Designing a nanobody against ribosome-binding factor A

The target is ribosome-binding factor A from Actinomycetota, possibly a single domain of it.

Target sequence: MADSPTVEHFSQSNPAGPGQGDVAALLRRVADSLDELGDVQVQDVVFGSAVTAGEDDLHVTVYFHREPRRR

Starting nanobody, numbered sequentially rather than by an antibody scheme: QVQLVESGGGVVQPGRSLRLSCAASGSTSSIISMGWYRQAPGKQRELVASILSRTGRTNYADSVKGRFTISRDNSKNTMYLQMNSLKPEDTAVYYCYAEAWDYVSRGYYLVPEYWGQGTQVTVSS

Structure prediction before any mutation:
């Protein structure tokens, strides 16, 4: 029998203003958020960008599930 | 939905110490990280130090390594910045900040930032 864990996701961006378009900084923030989630299993990491009012709107979306390994 | 209140700023002589405090309230269990930024007159705001809520991992700007120590008292939802060996170039407004989970809908989260009002630190003879 197969288990199908519930998939959750979060999206994160840099704050508006100076450094909003800094991809490396955004990735570091996402890595910190992943560390803080704890023992989760990541399924996908999706980078997106759009231009809104002439500025880059960068975001990273992480899809994951929380269920621990079965014991 | 996190509120942050800083305290502990002041005027001190070079070589002395100060401890800043940042009290968090509201949805504090959702905090991912807390930290300190500073902004001196005519300069851009810069990260000084940060600490992760669950792992406790710290990060420091090169200019403060070995002199400043960030810590957190989880029982009081309070973060501290111990600033030793202060120099005139540490003069700035210091801002507490936090990042926290914001639950949008079932299984979907954002990670907004929250900021305190700032506290002045002046290091002068």
């Amino acid at each position: 029998m197969a288990d199908s864990p519930t998939v959750e996701h979060f999206s994160q961006s840099n704050p508006a203003g100076p450094g909003q378009g800094d991809v490396a900084a955004l990735l570091r923030r996402v890595a910190d958020s992943l560390d803080e989630l704890g023992d989760v299993q990541v399924q996908d990491v999706v980078f997106g960008s759009a231009v809104t009012a002439g500025e880059d709107d960068l975001h990273v979306t992480v899809y994951f599930h929380r269920e621990p390994r079965r014991r | 939905q996190v509120q942050l209140v800083e305290s502990g700023g002041g005027v001190v002589q070079p070589g002395r110490s100060l401890r800043l405090s940042c009290a968090a309230s509201g949805s504090t269990s959702s905090i991912i990280s807390m930290g300190w930024y500073r902004q001196a007159p005519g300069k851009q705001r810069e990260l000084v130090a940060s600490i992760l809520s669950r792992t406790g991992r710290t990060n420091y700007a090169d200019s403060v390594k070995g002199r400043f120590t960030i810590s957190r008292d989880n029982s009081k939802n309070t973060m501290y910045l111990q600033m030793n060996s202060l120099k005139p170039e540490d003069t700035a407004v210091y801002y507490c900040y936090a990042e926290a989970w914001d639950y949008v809908s079932r299984g979907y989260y954002l990670v907004p930032e929250y900021w305190g009002q700032g506290t002045q630190v002046t290091v002068s003879s």

All structures and binding outcomes here are computational predictions, not experimental measurements.

1. The starting nanobody is our first baseline. In its CDR3 loop, Tyr103 has no steady contact, while Gly107 pairs backbone to backbone with target His9. What is the expected effect of changing Tyr103 to Ser and Gly107 to Ser?

Result: Binding is expected to improve, and both changes enter the baseline. Ser107 keeps the pairing, adds a hydrogen bond to target His9 and packs against target Glu8, although binder Tyr109 loses its bond to target Arg66. Ser103 makes no steady contact either, so Ser107 is the likelier contributor, but neither is tested alone.

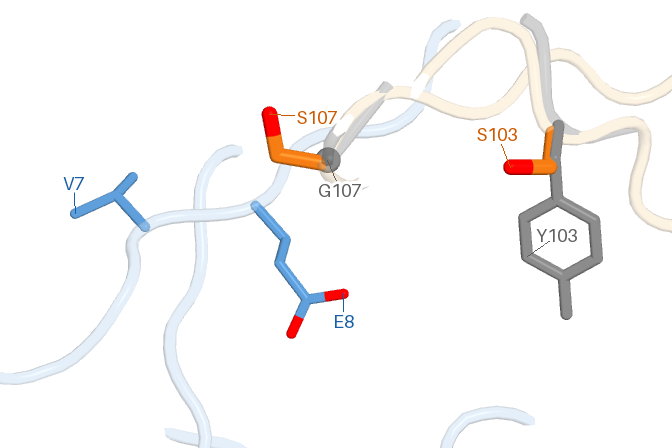
Gly107 to Ser and Tyr103 to Ser near target Val7 and Glu8, with old side chains gray, new ones orange and target residues blue. Here and below, any dashes link polar atoms that lie close in one sampled model; the text counts only contacts that most of the models share.

2. Also in CDR3, Arg106 grazes target Glu8. Tyr109 hydrogen-bonds to that glutamate, packs against it and target Phe10, and pairs with the backbone of target His9 and Ser11. Would changing Arg106 to Met and Tyr109 to Asn make a stronger or weaker binder?

Result: Much weaker, the model predicts, so the baseline stays. The variant has no reliable placement on the target. Losing the well-connected tyrosine ring is the more plausible cause.

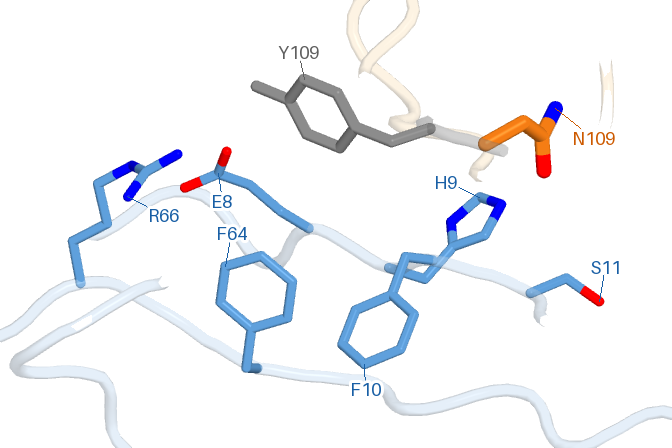
Tyr109 to Asn beside target Glu8, His9, Phe10 and Ser11.

3. Thr55, in CDR2, hydrogen-bonds to target Glu36 through both backbone and side chain. Leu110, in CDR3, only brushes target Ser11. Does changing Thr55 to Ile and Leu110 to Phe tend to improve or spoil binding?

Result: Neither, by prediction, and the pair is set aside. Ile55 keeps the backbone bond and packs on target Asp35, while Phe110 rests on target Ser11. The added packing may offset the bonds to target Glu36 lost from the threonine hydroxyl and binder Ser53.

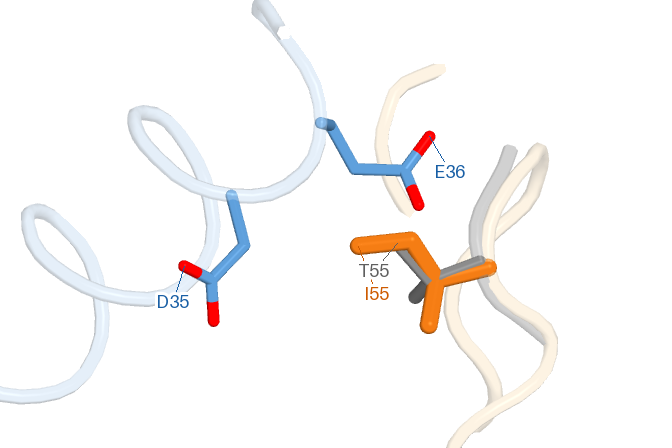
Thr55 to Ile beside target Asp35 and Glu36.

4. Leu52, in CDR2, lies against target Asp32 and Glu36. Glu113, in CDR3, packs on target Pro15 and forms a salt bridge with target Arg29. How does predicted affinity respond to changing Leu52 to Thr and Glu113 to Asn?

Result: Predicted affinity rises, and both changes join the baseline. Thr52 keeps the packing and adds a hydrogen bond to target Glu36, so a hydroxyl may suit this acidic helix. Asn113 holds the proline contact but gives up the salt bridge. Binder Ile32 and Trp115 also gain packing, and the credit cannot be divided between the changes.

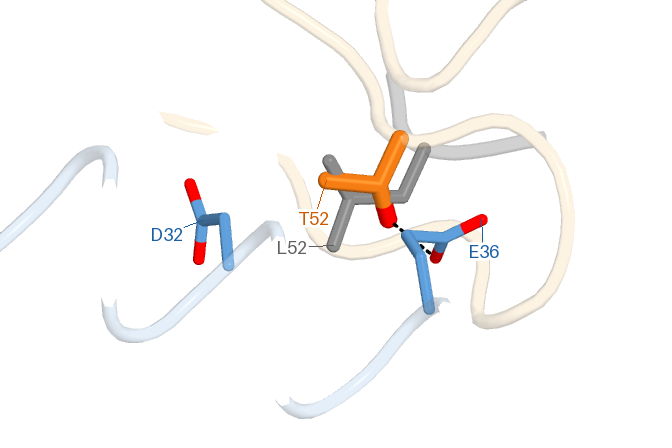
Leu52 to Thr beside target Asp32 and Glu36.

5. Arg54, in CDR2, reaches the backbone of target Asp35 and Glu36, while its own backbone bonds to that glutamate. Tyr108, in CDR3, packs on target His9. Does binding survive changing Arg54 to Lys and Tyr108 to Phe?

Result: Yes, predicted binding is intact but no better, so the baseline stands. Lys54 keeps the bonds to target Glu36, and Phe108 packs on target His9 and Ser11. Preserving the positive charge and the ring seems sufficient here.

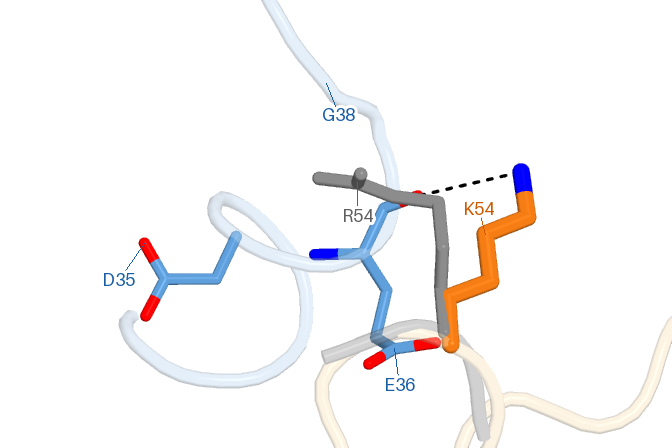
Arg54 to Lys near target Asp35, Glu36 and Gly38.

6. Ile32, in CDR1, packs against target Ser33 and Glu36, while Arg106 sits at the fringe of target Glu8. Would changing Ile32 to Ser and Arg106 to Tyr improve on the baseline?

Result: No, it is a large predicted setback and is dropped. Ser32 hardly reaches the helix. Tyr106 packs on target Glu8 and pairs with the backbone of target His9, while Ser107 loses both of those contacts. Either the lost hydrophobic bulk or the shifted loop could be responsible.

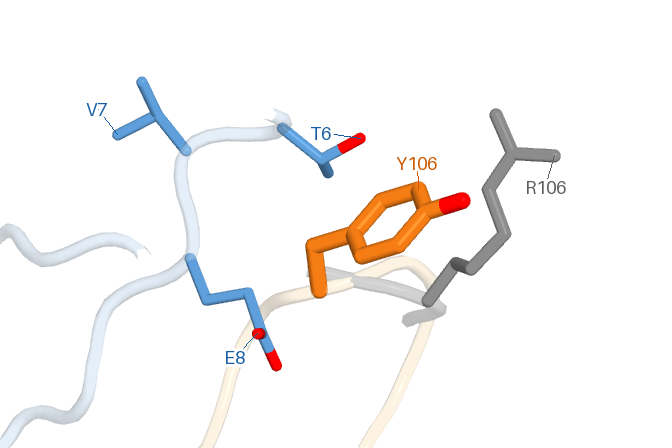
Arg106 to Tyr near target Thr6, Val7 and Glu8.

7. Ser107 packs on target Glu8 and hydrogen-bonds to target His9, which Tyr108 also leans on. What should we expect from changing Ser107 to Asp and Tyr108 to Leu?

Result: Binding is expected to diminish sharply, and neither change is kept. The model finds no convincing complex. Aspartate may be repelled by target Glu8, and leucine lacks a flat ring to lay against the histidine.

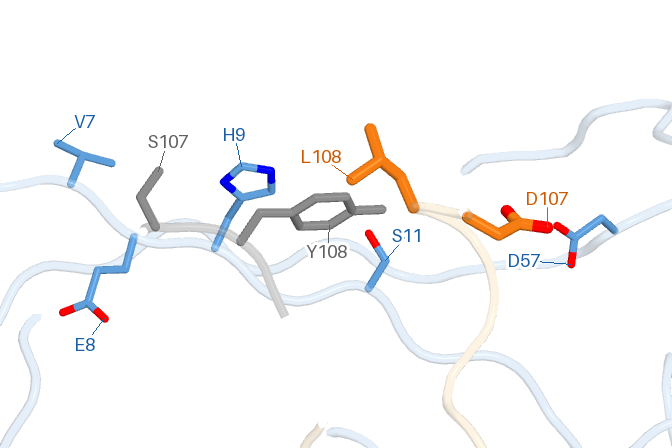
Ser107 to Asp and Tyr108 to Leu, overlaid on the baseline's pose near target Val7, Glu8, His9 and Ser11.

8. Ser53, in CDR2, bonds to target Glu36 through its backbone, and Ser107 sits against target Glu8 and His9. Is the binder stronger or weaker after changing Ser53 to Val and Ser107 to Val?

Result: Neither, as predicted binding is comparable, and both serines stay. Val53 keeps its backbone bond. Val107 keeps the packing and backbone pairing, losing only the extra bond to target His9. Neither hydroxyl appears essential.

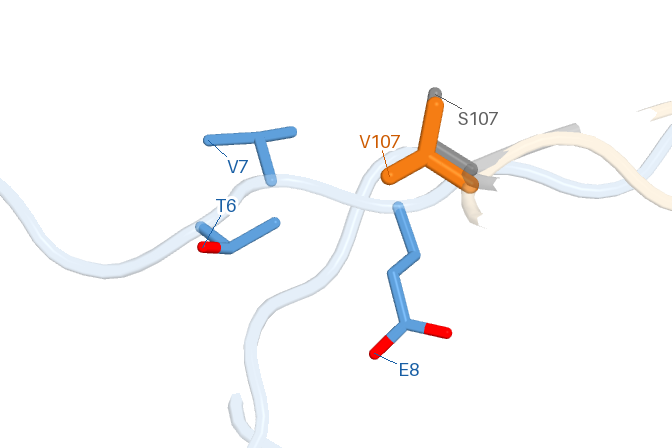
Ser107 to Val near target Thr6, Val7 and Glu8.

9. Arg54 holds the end of the target helix at Asp35 and Glu36, and the Tyr109 ring covers target Glu8 and Phe10. Does changing Arg54 to Lys and Tyr109 to Gly help or harm binding?

Result: It harms predicted binding badly, and the baseline remains. Gly109 keeps its backbone pairing but has no side chain to pack. Tyr108 shifts from target His9 to target Phe10 and Leu37, and Ser107 loses its bonds to the histidine. Since Lys54 is tolerated in step 5, the missing ring is the likely cause.

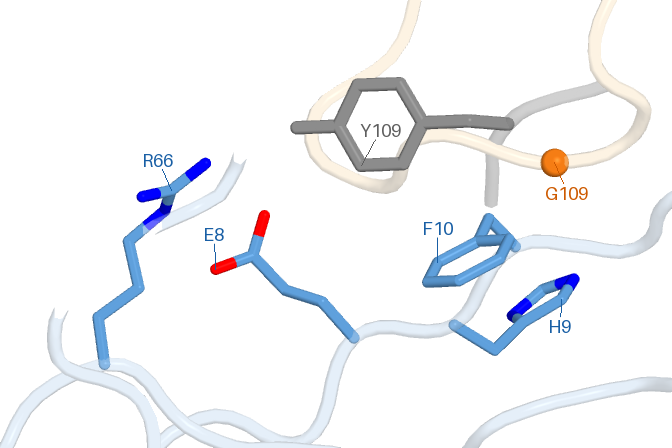
Tyr109 to Gly near target Glu8, His9, Phe10 and Arg66.

10. Arg106 skims target Glu8, to which Tyr109 makes a hydrogen bond. What happens to predicted affinity on changing Arg106 to Ser and Tyr109 to Phe?

Result: Predicted affinity holds steady, leaving the baseline in place. Ser106 stays peripheral. Phe109 loses the contacts with target Glu8 but keeps the backbone pairing and the packing on target Phe10. This suggests that the ring matters more than its hydroxyl.

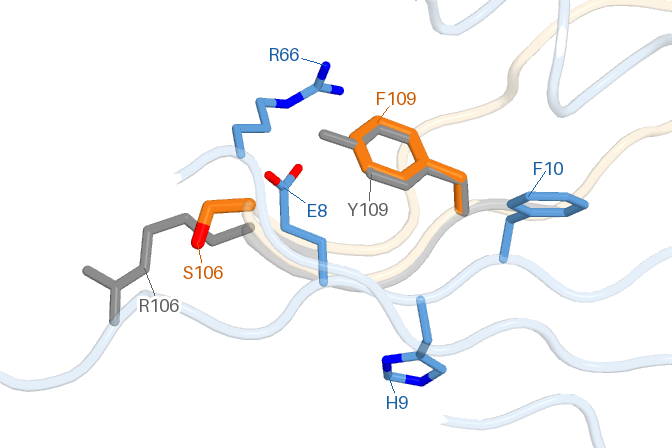
Tyr109 to Phe and Arg106 to Ser near target Glu8, His9, Phe10 and Arg66.

11. The Ser53 backbone bonds to target Glu36, and Asn113 rests on target Pro15. Does binding hold up after changing Ser53 to Asn and Asn113 to Ser?

Result: Yes, it holds in the model, though with no gain to carry forward. Both new residues make only glancing contact with those partners, which suggests that neither interaction bears much load.

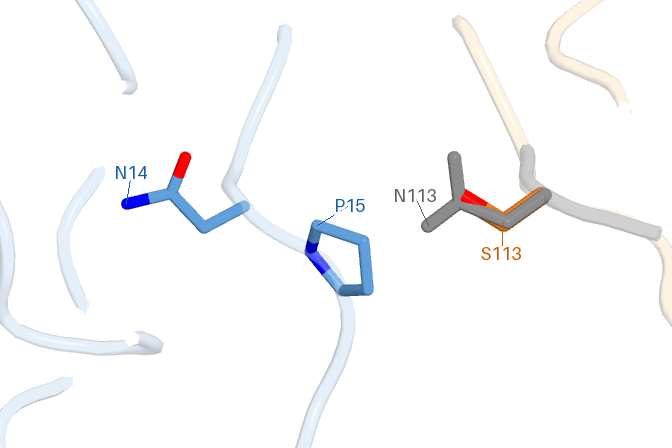
Asn113 to Ser beside target Asn14 and Pro15.

12. Thr52 packs on target Asp32 and Glu36 and bonds to the latter, while Arg54 bonds to the helix end. Would changing Thr52 to Tyr and Arg54 to His give a better design?

Result: No, the prediction is a lateral move, and it is not adopted. Tyr52 keeps the packing without the hydrogen bond. His54 gives up the bonds to the target backbone but packs on target Glu36 and bonds to its side chain, perhaps compensating.

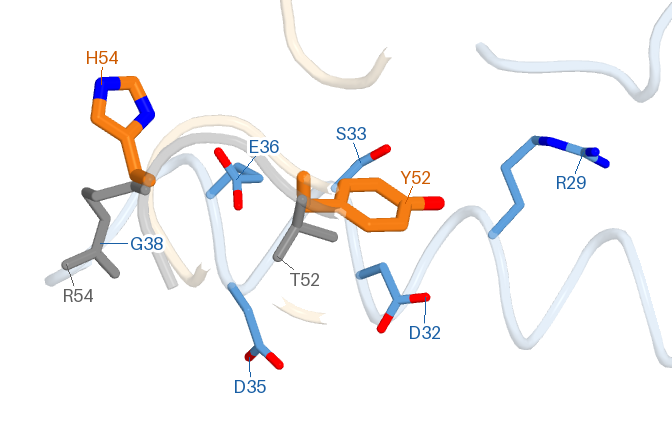
Thr52 to Tyr and Arg54 to His near target Asp32, Ser33, Asp35 and Glu36.

13. Thr52 sits against target Asp32 and Glu36, and Tyr108 against target His9. How is binding expected to respond to changing Thr52 to Arg and Tyr108 to Pro?

Result: It is expected to fall steeply, so the pair is discarded. No trustworthy binding arrangement emerges. Proline removes the aromatic ring and constrains the backbone between two residues that pair with the target strand. Arginine might complement the acidic helix, but its own effect cannot be separated.

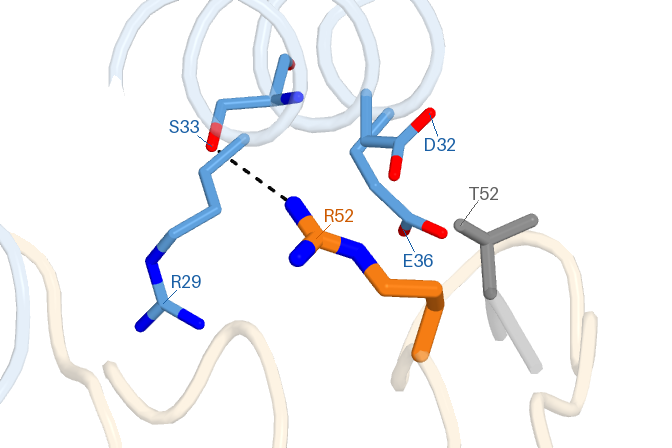
Thr52 to Arg near target Arg29, Asp32, Ser33 and Glu36.

14. Thr55 now packs on target Asp35 as well as bonding to target Glu36, and Tyr109 lies over target Glu8 and Phe10. Would changing Thr55 to Asn and Tyr109 to Val strengthen or weaken the binder?

Result: It is predicted to be far weaker, and the baseline stands. The model cannot place this variant with confidence. Valine favors strands but is probably too short to replace the ring, though Asn55 may share the blame.

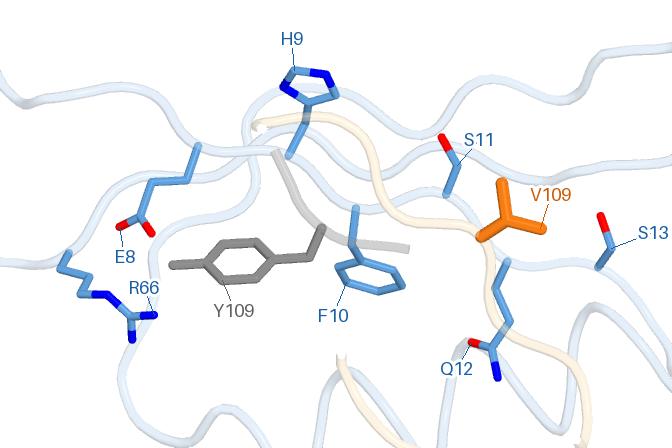
Tyr109 to Val, overlaid on the baseline's pose near target Glu8, His9, Phe10 and Ser11.

15. Thr55 contacts target Asp35 and Glu36, and Asn113 contacts target Pro15. Does changing Thr55 to Glu and Asn113 to Ile tend to improve or spoil binding?

Result: It tends to spoil predicted binding, and is not kept. Ile113 still packs on the proline, but Glu55 scarcely meets target Glu36, and Thr52 loses its hold on that residue too. Repulsion between neighboring acidic side chains is a reasonable explanation.

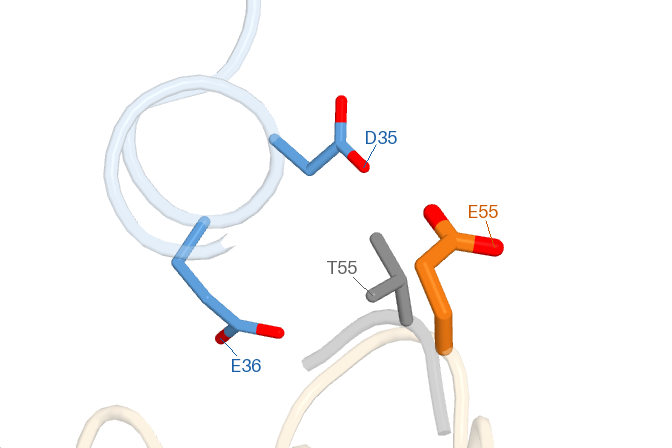
Thr55 to Glu beside target Asp35 and Glu36.

16. Tyr97, at the base of CDR3, lightly touches target Arg29, while Tyr109 engages the target strand from Glu8 to Ser11. What do changes of Tyr97 to Arg and Tyr109 to Arg do to predicted affinity?

Result: Predicted affinity falls heavily, and the baseline is retained. With no dependable modelled complex, the reasons are tentative. Arg97 would bring a like charge near target Arg29, and Arg109 gives up the ring that packs on target Phe10.

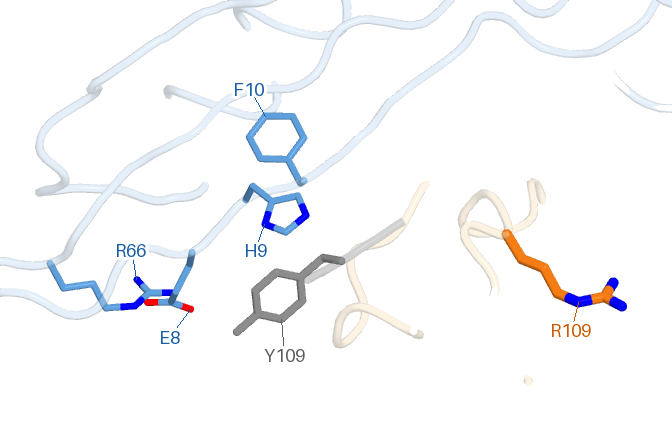
Tyr109 to Arg, overlaid on the baseline's pose near target Glu8, His9, Phe10 and Arg66.

The best design is the baseline from step 4, carrying Leu52 to Thr, Tyr103 to Ser, Gly107 to Ser and Glu113 to Asn. It is predicted to bind far better than the start, with moderate confidence in the modelled interface.

Final sequence: QVQLVESGGGVVQPGRSLRLSCAASGSTSSIISMGWYRQAPGKQRELVASITSRTGRTNYADSVKGRFTISRDNSKNTMYLQMNSLKPEDTAVYYCYAEAWDSVSRSYYLVPNYWGQGTQVTVSS

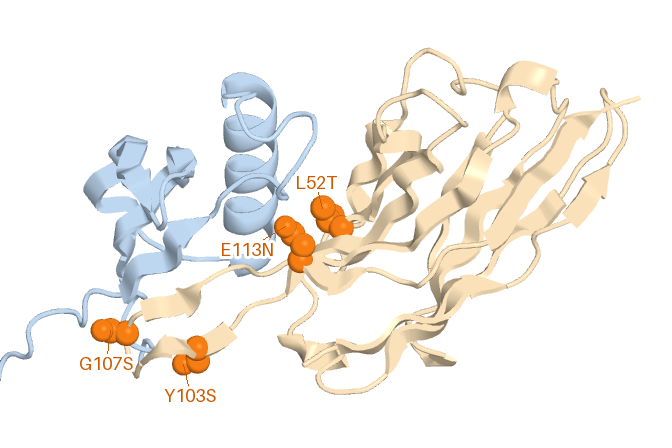
The final complex, with the target pale blue, the binder pale orange and the side chains that differ from the start as orange spheres.

Along the target strand from Glu8 to Gln12, the predictions favor backbone pairing through binder positions 107, 109 and 111, a small uncharged side chain at 107, and aromatic rings at 108 and 109. Tyrosine or phenylalanine serves at either ring position, while every variant lacking one of those rings fares much worse, always alongside a second change.

On the helix, they favor hydrogen-bond donors around target Glu36 from binder positions 52 to 55, with some freedom in the side chains, and probably hydrophobic bulk at binder position 32. Three other well-connected binder residues are never varied: Trp101 packs on target Phe10, Ser33 and Leu37, Arg57 forms salt bridges with target Asp32 and Asp35, and Glu99 forms one with target Arg29.

Besides losing either ring, the predictions argue against acidic side chains at binder positions 55 and 107, which face the target's own acids, and against proline within the paired stretch of CDR3.